User: The surface to cover on this target, an L-2-amino-thiazoline-4-carboxylic acid hydrolase from Euryarchaeota, is a mixed one: helices beside a strand, edged by loops, with greasy patches set among charged residues. The binder is a 63-residue minibinder that lays two helices across it. Here are both chains.
Target sequence: MSFKSFLLKRLIVWDKIPYSLRWKKSVSGIGMIYLGALEMMQEKYGKDGVSNLNEIMYNIGFEQSTEILKMLGLKRDLEGCAYVLLAMHRIFGIKSKIVRKDDNKIVIHARKCRWGGHFKKWNARTCLSIDNYEAGLIEGILPFSEHIYTKRRSCGDNVCELIISFIDNNFDFPHSG
Starting binder: MTPEQREVIEDAIEFLEGRYENYKAKAATAAEVDGDLNAARRYEVVAYNYGEQIRKLIDKLEA

The two are predicted to dock like this:
């Protein structure tokens, strides 16, 4: 038995597996399960199956939104939405940061993602489906907000760029060109 | 553009169409059920913005 194997067996038996390893394996496991579920929904039920899964993700985000906001001591405004997203990104192994902040618009960049770097089948459809969870979080905190990725590493961009916005009472329609 | 890149963009368009339709429905509910024309207008703006993103992706397919 190698020294490494001996140490790992002891960590398991004594319930001492490092939290960083538990976290990494849990995040990877959630990603694997979600990818499998999405693929099965597409294969077996087509567009309707994917749509139902997307709705489930939205509802989970919406239902969690207030608790997470309260836990973090954040206000119901666009900045609060941004920090809820940053917190959830960190929990799921996505390194993101605010790169620009205006009154009704916040731009967030993400350059590293534990799922996208781990699973060869991880693609834009999977990312888009998970976007519904984030949209649920934002809309649960702040109605009339929007959540749009304008750049995606899964689509070949160098960074994921997320823009969140708030459409206030005085906002007019953009003029069409 | 590779066939794989094209498929990813097409998937993104289909997804954004779903978001667009959801907000059009929220706007209709706000106007017709809740009688809240301000909320309806604001949901229409959100839908319009998703529509603009769809247009940008379609432009990428045609470039």
């Amino acid at each position: 038995m190698s020294f490494k194997s001996f140490l790992l067996k002891r960590l398991i038996v004594w319930d001492k597996i490092p939290y960083s390893l538990r976290w990494k394996k849990s995040v990877s496991g959630i990603g694997m399960i979600y990818l499998g579920a999405l693929e099965m929904m597409q294969e077996k039920y087509g567009k309707d199956g994917v749509s139902n899964l997307n709705e489930i993700m939205y509802n989970i985000g919406f239902e969690q939104s207030t608790e997470i906001l309260k836990m973090l001591g954040l206000k119901r405004d666009l900045e609060g939405c941004a920090y809820v997203l940053l917190a959830m990104h960190r929990i799921f192994g996505i390194k993101s940061k605010i790169v620009r902040k205006d009154d009704n618009k916040i731009v967030i960049h993400a350059r590293k993602c534990r799922w996208g770097g781990h699973f060869k089948k991880w693609n834009a459809r999977t990312c888009l489906s998970i976007d519904n969870y984030e949209a649920g979080l934002i809309e649960g905190i702040l109605p009339f907000s929007e959540h749009i990725y304008t750049k995606r590493r899964s689509c070949g961009d160098n960074v994921c760029e997320l823009i969140i916005s708030f459409i206030d009472n005085n906002f007019d329609f953009p003029h069409s060109g | 553009m590779t066939p794989e890149q094209r498929e990813v963009i097409e998937d993104a368009i289909e997804f954004l169409e779903g978001r667009y339709e959801n907000y059009k429905a929220k706007a209709a509910t706000a106007a017709e059920v809740d009688g809240d024309l301000n909320a309806a207008r604001r949901y229409e703006v959100v839908a319009y913005n998703y529509g603009e993103q769809i247009r940008k992706l379609i432009d990428k397919l045609e470039a």
What does each helix meet?

Model: Binder helix 1 runs along the target's helices, near Leu128, the basic Lys47 and Arg125, and the acidic Asp131 and Glu139. Binder helix 2 lies over the strand around Glu146 to Ile148 and the loop from Ile167 to Pro174, which is rich in phenylalanine. Everything here, contacts and verdicts alike, is a structure prediction model's opinion of the interface; nothing has been measured in a lab.

User: Round 1 makes two changes to binder helix 2: arginine 42 to glutamine and glutamate 44 to tyrosine. How does that compare with the start?

Model: In the start, the binder's Arg42 packs against the target's Phe144, Ile167, Asp168 and Asn169, and its side chain hydrogen-bonds to Asn169 and to the backbone of Ile167. Glu44 rests on Phe173. With both changes, the modelled interface deteriorates sharply, and the start remains the best design so far. The model no longer settles on a placement it trusts, so there are no new contacts to read. Glutamine is shorter and uncharged, so it probably cannot replace all that arginine does, but the tyrosine may share the blame.

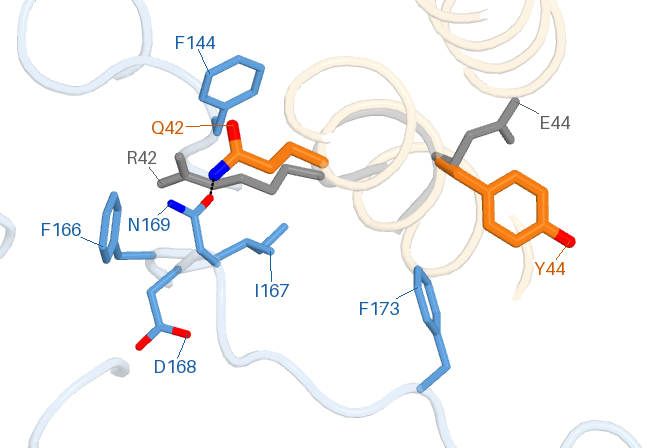
Arginine 42 to glutamine, old side chain gray and new one orange, with the target's Phe144, Ile167, Asp168 and Asn169 among the residues in blue. Each close-up shows one of several predicted models, with close polar atoms joined by dashes; the text follows the consensus of the predictions, so the two can differ.

User: Round 2 changes arginine 41 to tyrosine and asparagine 49 to tyrosine. What were those two doing?

Model: The side chain of Arg41 hydrogen-bonds to the target's backbone at Asn169 and Phe171. Asn49 hydrogen-bonds to Glu146 and packs on it. The changed design is far less likely to bind, by the model, and is dropped. Again no trustworthy placement emerges. Tyrosine has no positive charge and fewer hydrogen-bonding groups than arginine, which may matter at 41, but this pair cannot say which change hurts.

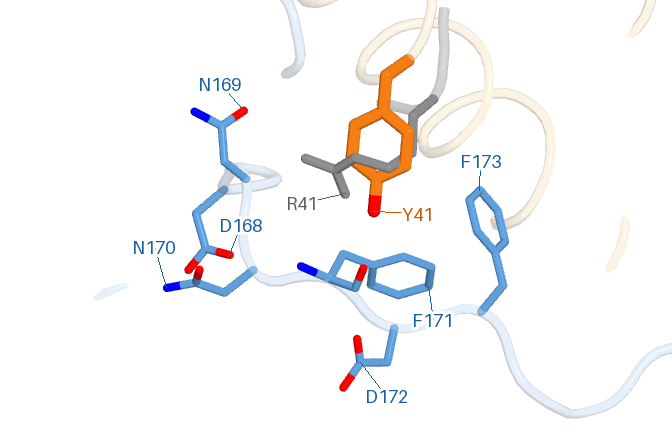
Arginine 41 to tyrosine, with the target's Asn169, Asn170 and Phe171 among the residues drawn.

User: Round 3 uses arginine 41 to tyrosine again, now with tyrosine 43 to arginine. What happens?

Model: Arg41 has the same backbone partners as before, and the binder's Tyr43 packs on the target's Phe144. Computed binding goes down by a wide margin, and the start stays in place. The model cannot commit to a pose here either. Tyrosine 41 is common to both failures, which hints that arginine is needed there. Still, putting a charge where an aromatic ring met Phe144 could be just as costly.

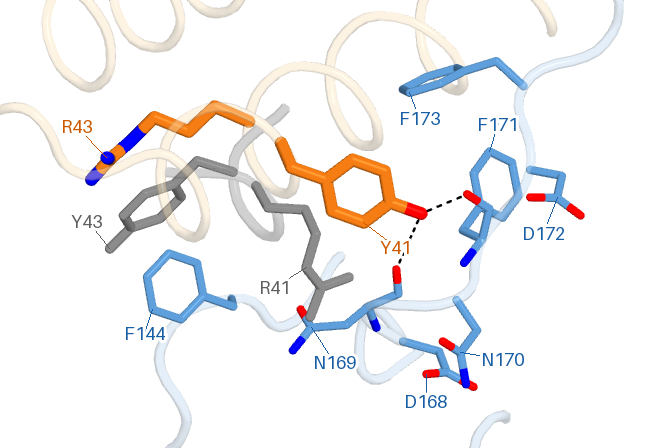
Arginine 41 to tyrosine and tyrosine 43 to arginine, with the target's Phe144, Asn169 and Phe171 among the residues drawn.

User: Round 4 takes one change from each helix: valine 8 to leucine and glutamate 44 to asparagine. Where does that land?

Model: Val8 packs on the target's Ala124 and Cys155, and Glu44 on Phe173. The modelled interface is essentially unchanged, so the start is kept. Leu8 holds Ala124 but loses Cys155, while Asn44 still rests on Phe173. Leucine is as greasy as valine, which probably explains why so little moves.

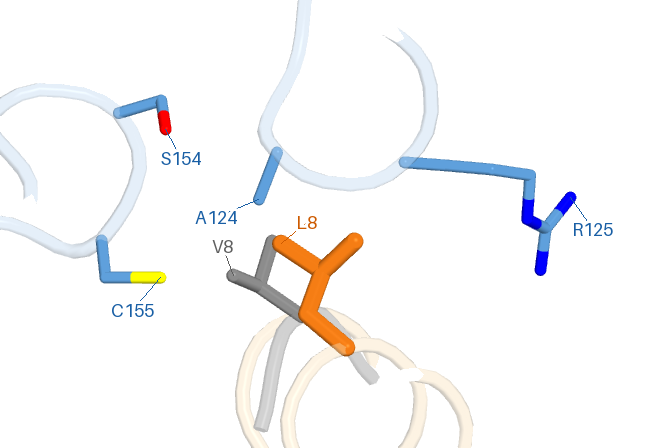
Valine 8 to leucine, with the target's Ala124, Arg125, Ser154 and Cys155 drawn.

User: Round 5 is a single change in helix 1: phenylalanine 15 to isoleucine. How does it fare?

Model: Phe15 packs on the target's Leu128, Asp131 and Asn132. With isoleucine, the modelled interface improves, and this becomes the best design so far. Ile15 keeps Leu128 and gives up the two polar neighbours. Elsewhere, the binder's Val46 gains Glu146, while Val8 loses Cys155 and Glu14 loses its packing on Lys47. A plausible reading is that a compact, greasy side chain suits Leu128 better than a large ring pressed against polar groups.

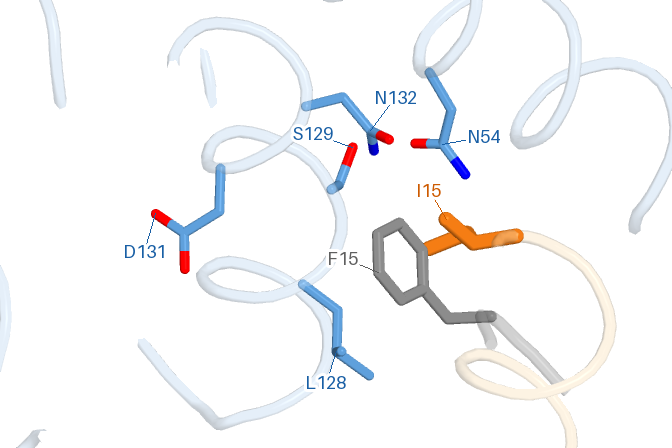
Phenylalanine 15 to isoleucine, with the target's Leu128, Asp131 and Asn132 among the residues drawn.

User: Round 6 starts from that design and changes valine 8 to serine. What does the model say?

Model: Val8 now packs on Ala124 alone. The serine version is much less likely to bind, by the model, so valine stays. The pose becomes too uncertain to interpret. Serine is smaller and polar, but one modest contact seems too little to account for so large a drop, so the cause remains open.

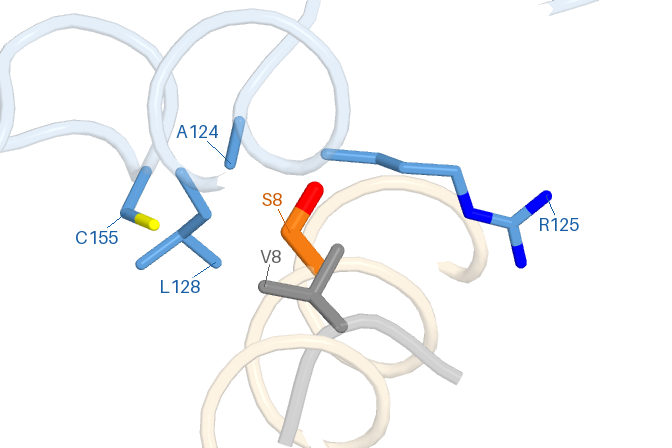
Valine 8 to serine, with the target's Ala124, Arg125, Leu128 and Cys155 drawn.

User: Round 7 changes glutamate 7 to arginine. What was the glutamate's partner?

Model: It forms a salt bridge with the target's Arg125. After the change, computed binding goes down steeply, and the round 5 design is retained. The new arginine sits close to Arg125, so an attraction has become two positive charges facing each other. Repulsion is the likely reason.

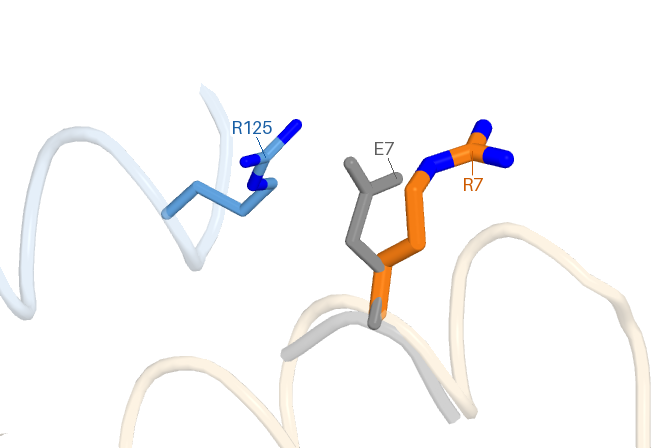
Glutamate 7 to arginine, with the target's Arg125 drawn.

User: Round 8 changes glutamate 10 to lysine and leucine 16 to phenylalanine. Do these residues touch the target?

Model: Neither has a lasting contact with it. The modelled interface improves, and both changes are carried forward. Yet Lys10 and Phe16 have no lasting contact either, so the contacts do not explain the gain, and nothing separates one change from the other.

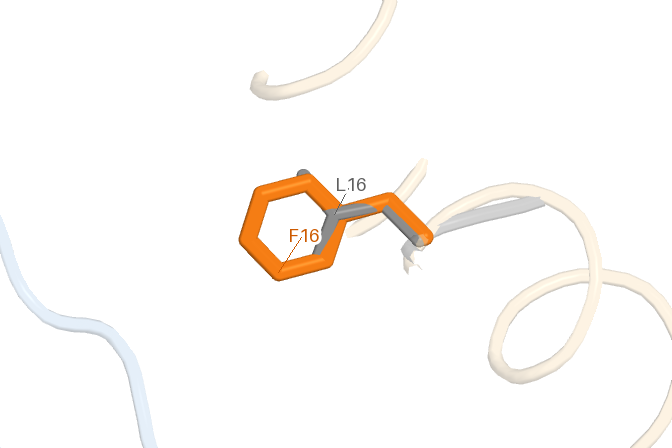
Leucine 16 to phenylalanine, with no target residue close enough to be drawn.

User: Round 9 changes isoleucine 15 back to phenylalanine in this newer design. Does the larger ring fit now?

Model: Ile15 packs on the target's Asn54 and Leu128. With phenylalanine back, the design is far less likely to bind, by the model, and isoleucine is kept. Phe15 touches Leu128 and Asn132 but loses Asn54, and the binder's Tyr50 loses its packing on Glu146. This agrees with round 5: the ring's bulk is probably a poor match for this spot, even though it still reaches Leu128.

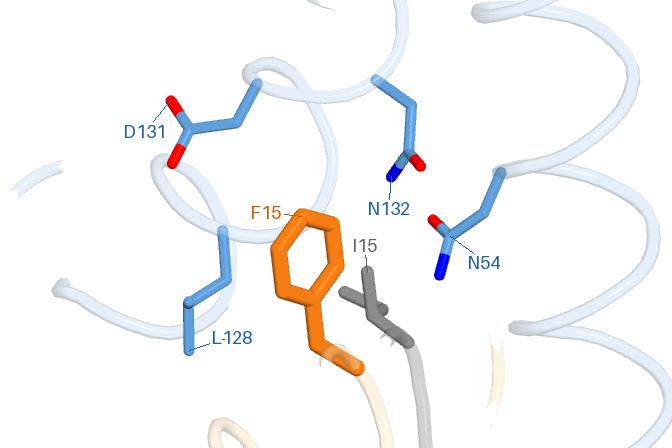
Isoleucine 15 to phenylalanine, with the target's Asn54, Leu128, Asp131 and Asn132 drawn.

User: Round 10 changes valine 8 to glycine and valine 46 to isoleucine. What is at stake?

Model: Val8 packs on Ala124, and Val46 on the target's Phe144 and Glu146. Computed binding goes up, and both changes are adopted. The whole pose shifts. Gly8 only grazes Ala124, Ser154 and Cys155, while Ile46 packs on Glu146 and Ile167. Nearby, Gln5 gains Cys155 and Gly156, and Ile9 gains Cys155; in exchange, Ala12 loses Leu128, and Arg19 loses hydrogen bonds to Asn132 and the backbone of His147. Glycine's small size may leave room at the start of the helix, but serine is small too and did badly in round 6, so the credit cannot be assigned.

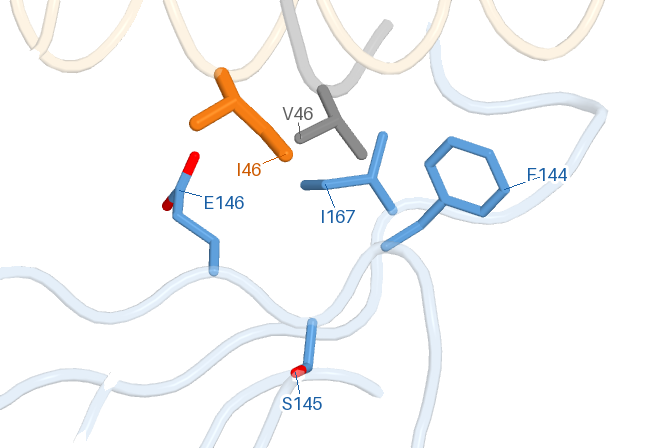
Valine 46 to isoleucine, with the target's Phe144, Ser145, Glu146 and Ile167 drawn.

User: Round 11 changes glutamine 5 to histidine and asparagine 49 to alanine. How do they do?

Model: Gln5 packs on Cys155 and Gly156, and Asn49 has its hydrogen bond and packing with Glu146. The pair is more likely to bind, by the model, and becomes the best design so far. His5 keeps both of its neighbours, while Ala49 drops the hydrogen bond and sits loosely by Glu146 and Ile148. In helix 1, Asp11 gains Leu128, Glu14 gains Val50 but loses its salt bridge with Arg125, and Ile15 trades Arg125 for Asp131. The hydrogen bond at 49 seems dispensable, perhaps because small, nonpolar alanine sits easily near Ile148.

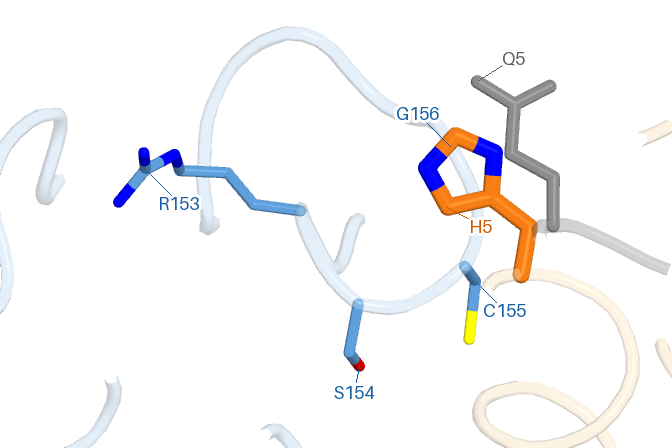
Glutamine 5 to histidine, with the target's Arg153, Ser154, Cys155 and Gly156 drawn.

User: Round 12 changes arginine 19 to lysine and glutamate 44 to arginine. What does arginine 19 hold on to?

Model: A great deal: it packs on the target's Tyr58 and Ala135, forms a salt bridge with Asp131, and hydrogen-bonds to Asn132 and the backbone of His147. Glu44 lightly meets Phe173. The modelled interface deteriorates badly, and the round 11 design stands. Lys19 merely brushes Asn132 and Ala135, while Arg44 is placed much as glutamate was. Lysine keeps the charge but has fewer hydrogen-bonding groups, a likely part of the loss, though position 44 changed as well.

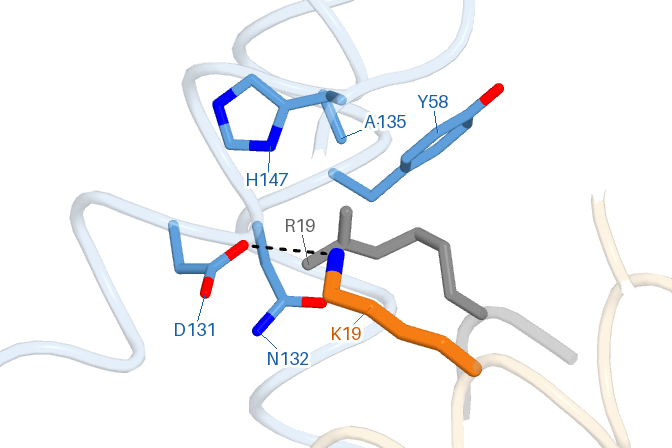
Arginine 19 to lysine, with the target's Tyr58, Asp131, Asn132, Ala135 and His147 drawn.

User: Round 13 changes glycine 8 to lysine. What surrounds that glycine?

Model: The target's Ser154 and Cys155, both touched lightly. Computed binding goes down heavily, and glycine stays. The model loses confidence in any placement. A long, charged side chain may simply be too big for a place where glycine leaves space.

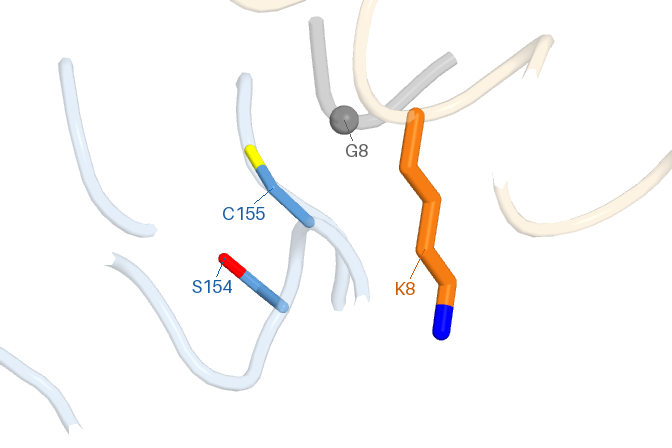
Glycine 8 to lysine, with the target's Ser154 and Cys155 drawn.

User: Round 14 changes asparagine 38 to histidine and valine 45 to serine. What do those two contribute?

Model: Asn38 hydrogen-bonds to the target's Asn169, and Val45 packs on Ile167, Phe171 and Phe173. The changed design is far less likely to bind, by the model, and is not adopted. His38 loses that hydrogen bond and only skims Asn170, and Ser45 keeps Phe173 alone. Small, polar serine is probably a poor partner for so greasy a patch, but the histidine may also contribute.

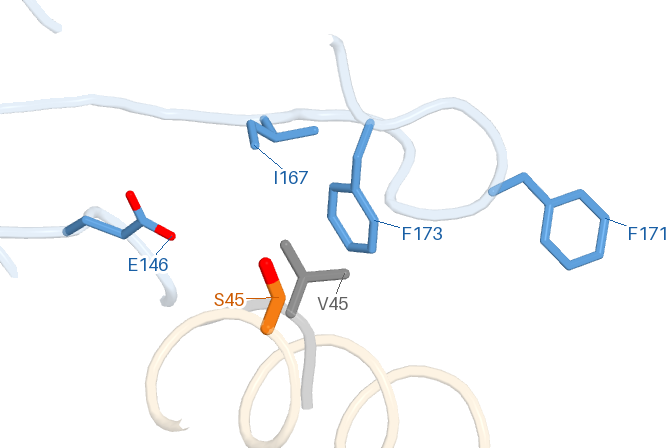
Valine 45 to serine, with the target's Glu146, Ile167, Phe171 and Phe173 drawn.

User: Round 15 changes histidine 5 to glutamate and alanine 12 to asparagine. Where does this pair end up?

Model: His5 packs on Cys155 and Gly156, and Ala12 on the target's Arg152. The modelled interface deteriorates, though less severely than in the round before, and the best design so far is unchanged. Glu5 keeps both neighbours, while Asn12 moves from Arg152 to Leu128. A polar side chain against leucine is a weak match, which may be part of the reason; the contacts at 5 explain nothing.

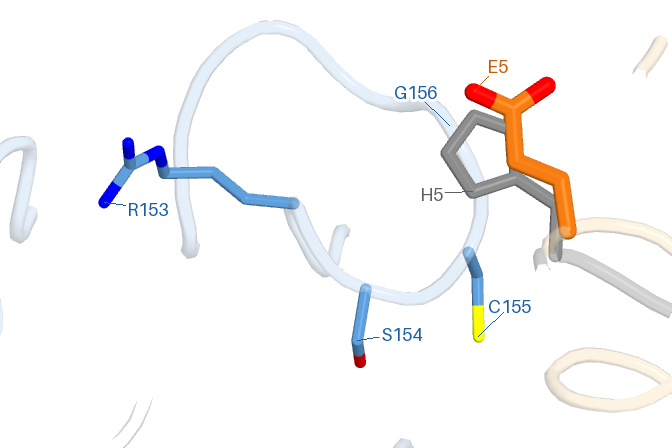
Histidine 5 to glutamate, with the target's Arg153, Ser154, Cys155 and Gly156 drawn.

User: Round 16 changes phenylalanine 16 to valine. Does the ring have a contact by now?

Model: Yes, in the current pose it packs on the target's Ile148. With valine, computed binding goes down a long way, and phenylalanine is kept. Val16 meets Leu128 instead, and Asp11 loses Leu128 while Glu14 loses Val50. Valine is probably too small to fill the space the ring takes beside Ile148.

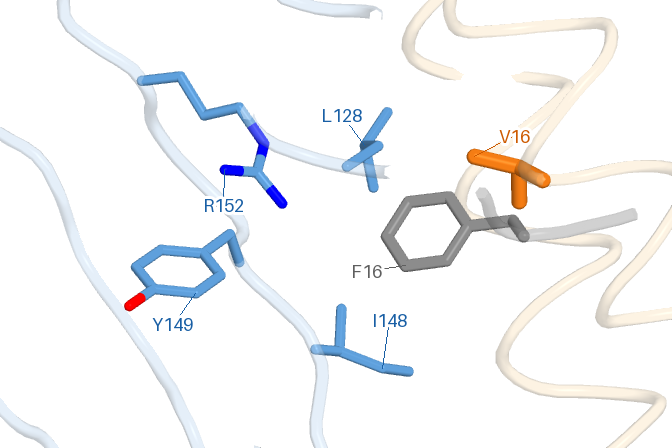
Phenylalanine 16 to valine, with the target's Leu128, Ile148, Tyr149 and Arg152 drawn.

User: Round 17 changes arginine 19 to leucine and isoleucine 46 to leucine. What does the model make of it?

Model: Arg19 has the same wide set of partners as in round 12, and Ile46 packs on Phe144 and Ile167. The modelled interface deteriorates drastically, so neither change is adopted. Leu19 has no lasting contact with the target, and Leu46 swaps Phe144 for Glu146. Leucine has no charge to pair with Asp131, which probably hurts, though the change at 46 is not excluded as a cause.

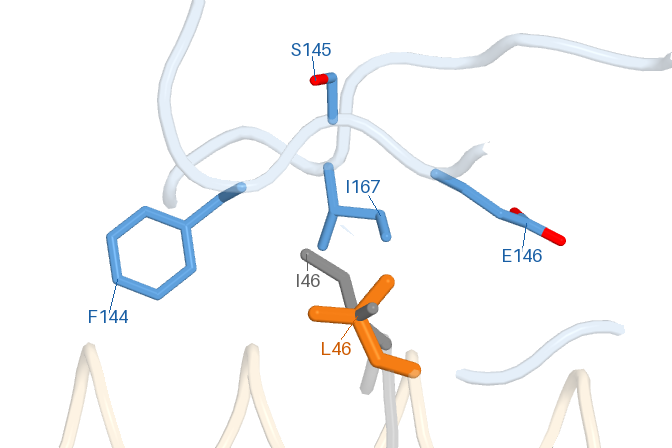
Isoleucine 46 to leucine, with the target's Phe144, Ser145, Glu146 and Ile167 drawn.

User: Which design is the overall best, then?

Model: The one from round 11. It differs from the start by histidine 5, glycine 8, lysine 10, isoleucine 15, phenylalanine 16, isoleucine 46 and alanine 49, and the model considers it far more likely to bind than the start.
Final binder: MTPEHREGIKDAIEIFEGRYENYKAKAATAAEVDGDLNAARRYEVIAYAYGEQIRKLIDKLEA

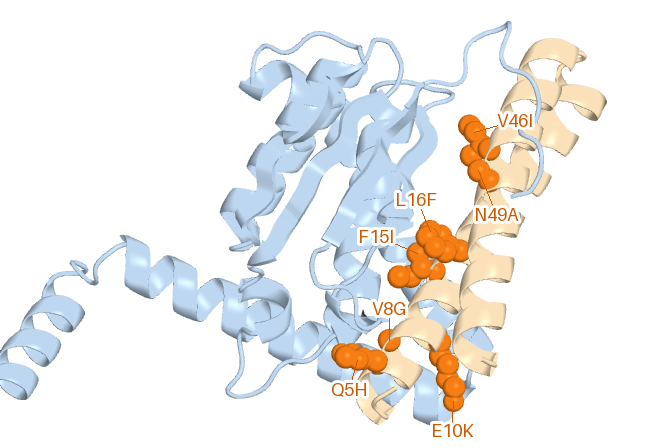
The whole final complex, target in pale blue and binder in pale orange, with the side chains that differ from the start shown as orange spheres.

User: What does this target want from a binder?

Model: In helix 1, the predictions favor isoleucine over phenylalanine at 15, beside Leu128, the clearest lesson because it was tested alone in both directions. They favor an acid at 7, facing Arg125, and warn against a positive charge there. In the final pose they also favor phenylalanine over valine at 16, by Ile148. Arginine at 19 looks valuable for reaching Asp131, Asn132 and His147; lysine and leucine both did badly, though each came with a second change. Position 8 is less tidy: glycine belongs to the best design, valine and leucine were about equal earlier, and serine and lysine are best avoided.

In helix 2, the predictions favor keeping arginine at 41 and 42 for the loop around Ile167 to Phe171, and a greasy residue such as valine at 45 against Ile167, Phe171 and Phe173. Isoleucine at 46 and alanine at 49 sit in the best design. All of these were tested only in pairs, so they are good bets rather than settled rules. The broad pattern is to match grease with compact grease, answer charge with opposite charge, and avoid swapping a well-connected arginine for something that makes fewer contacts.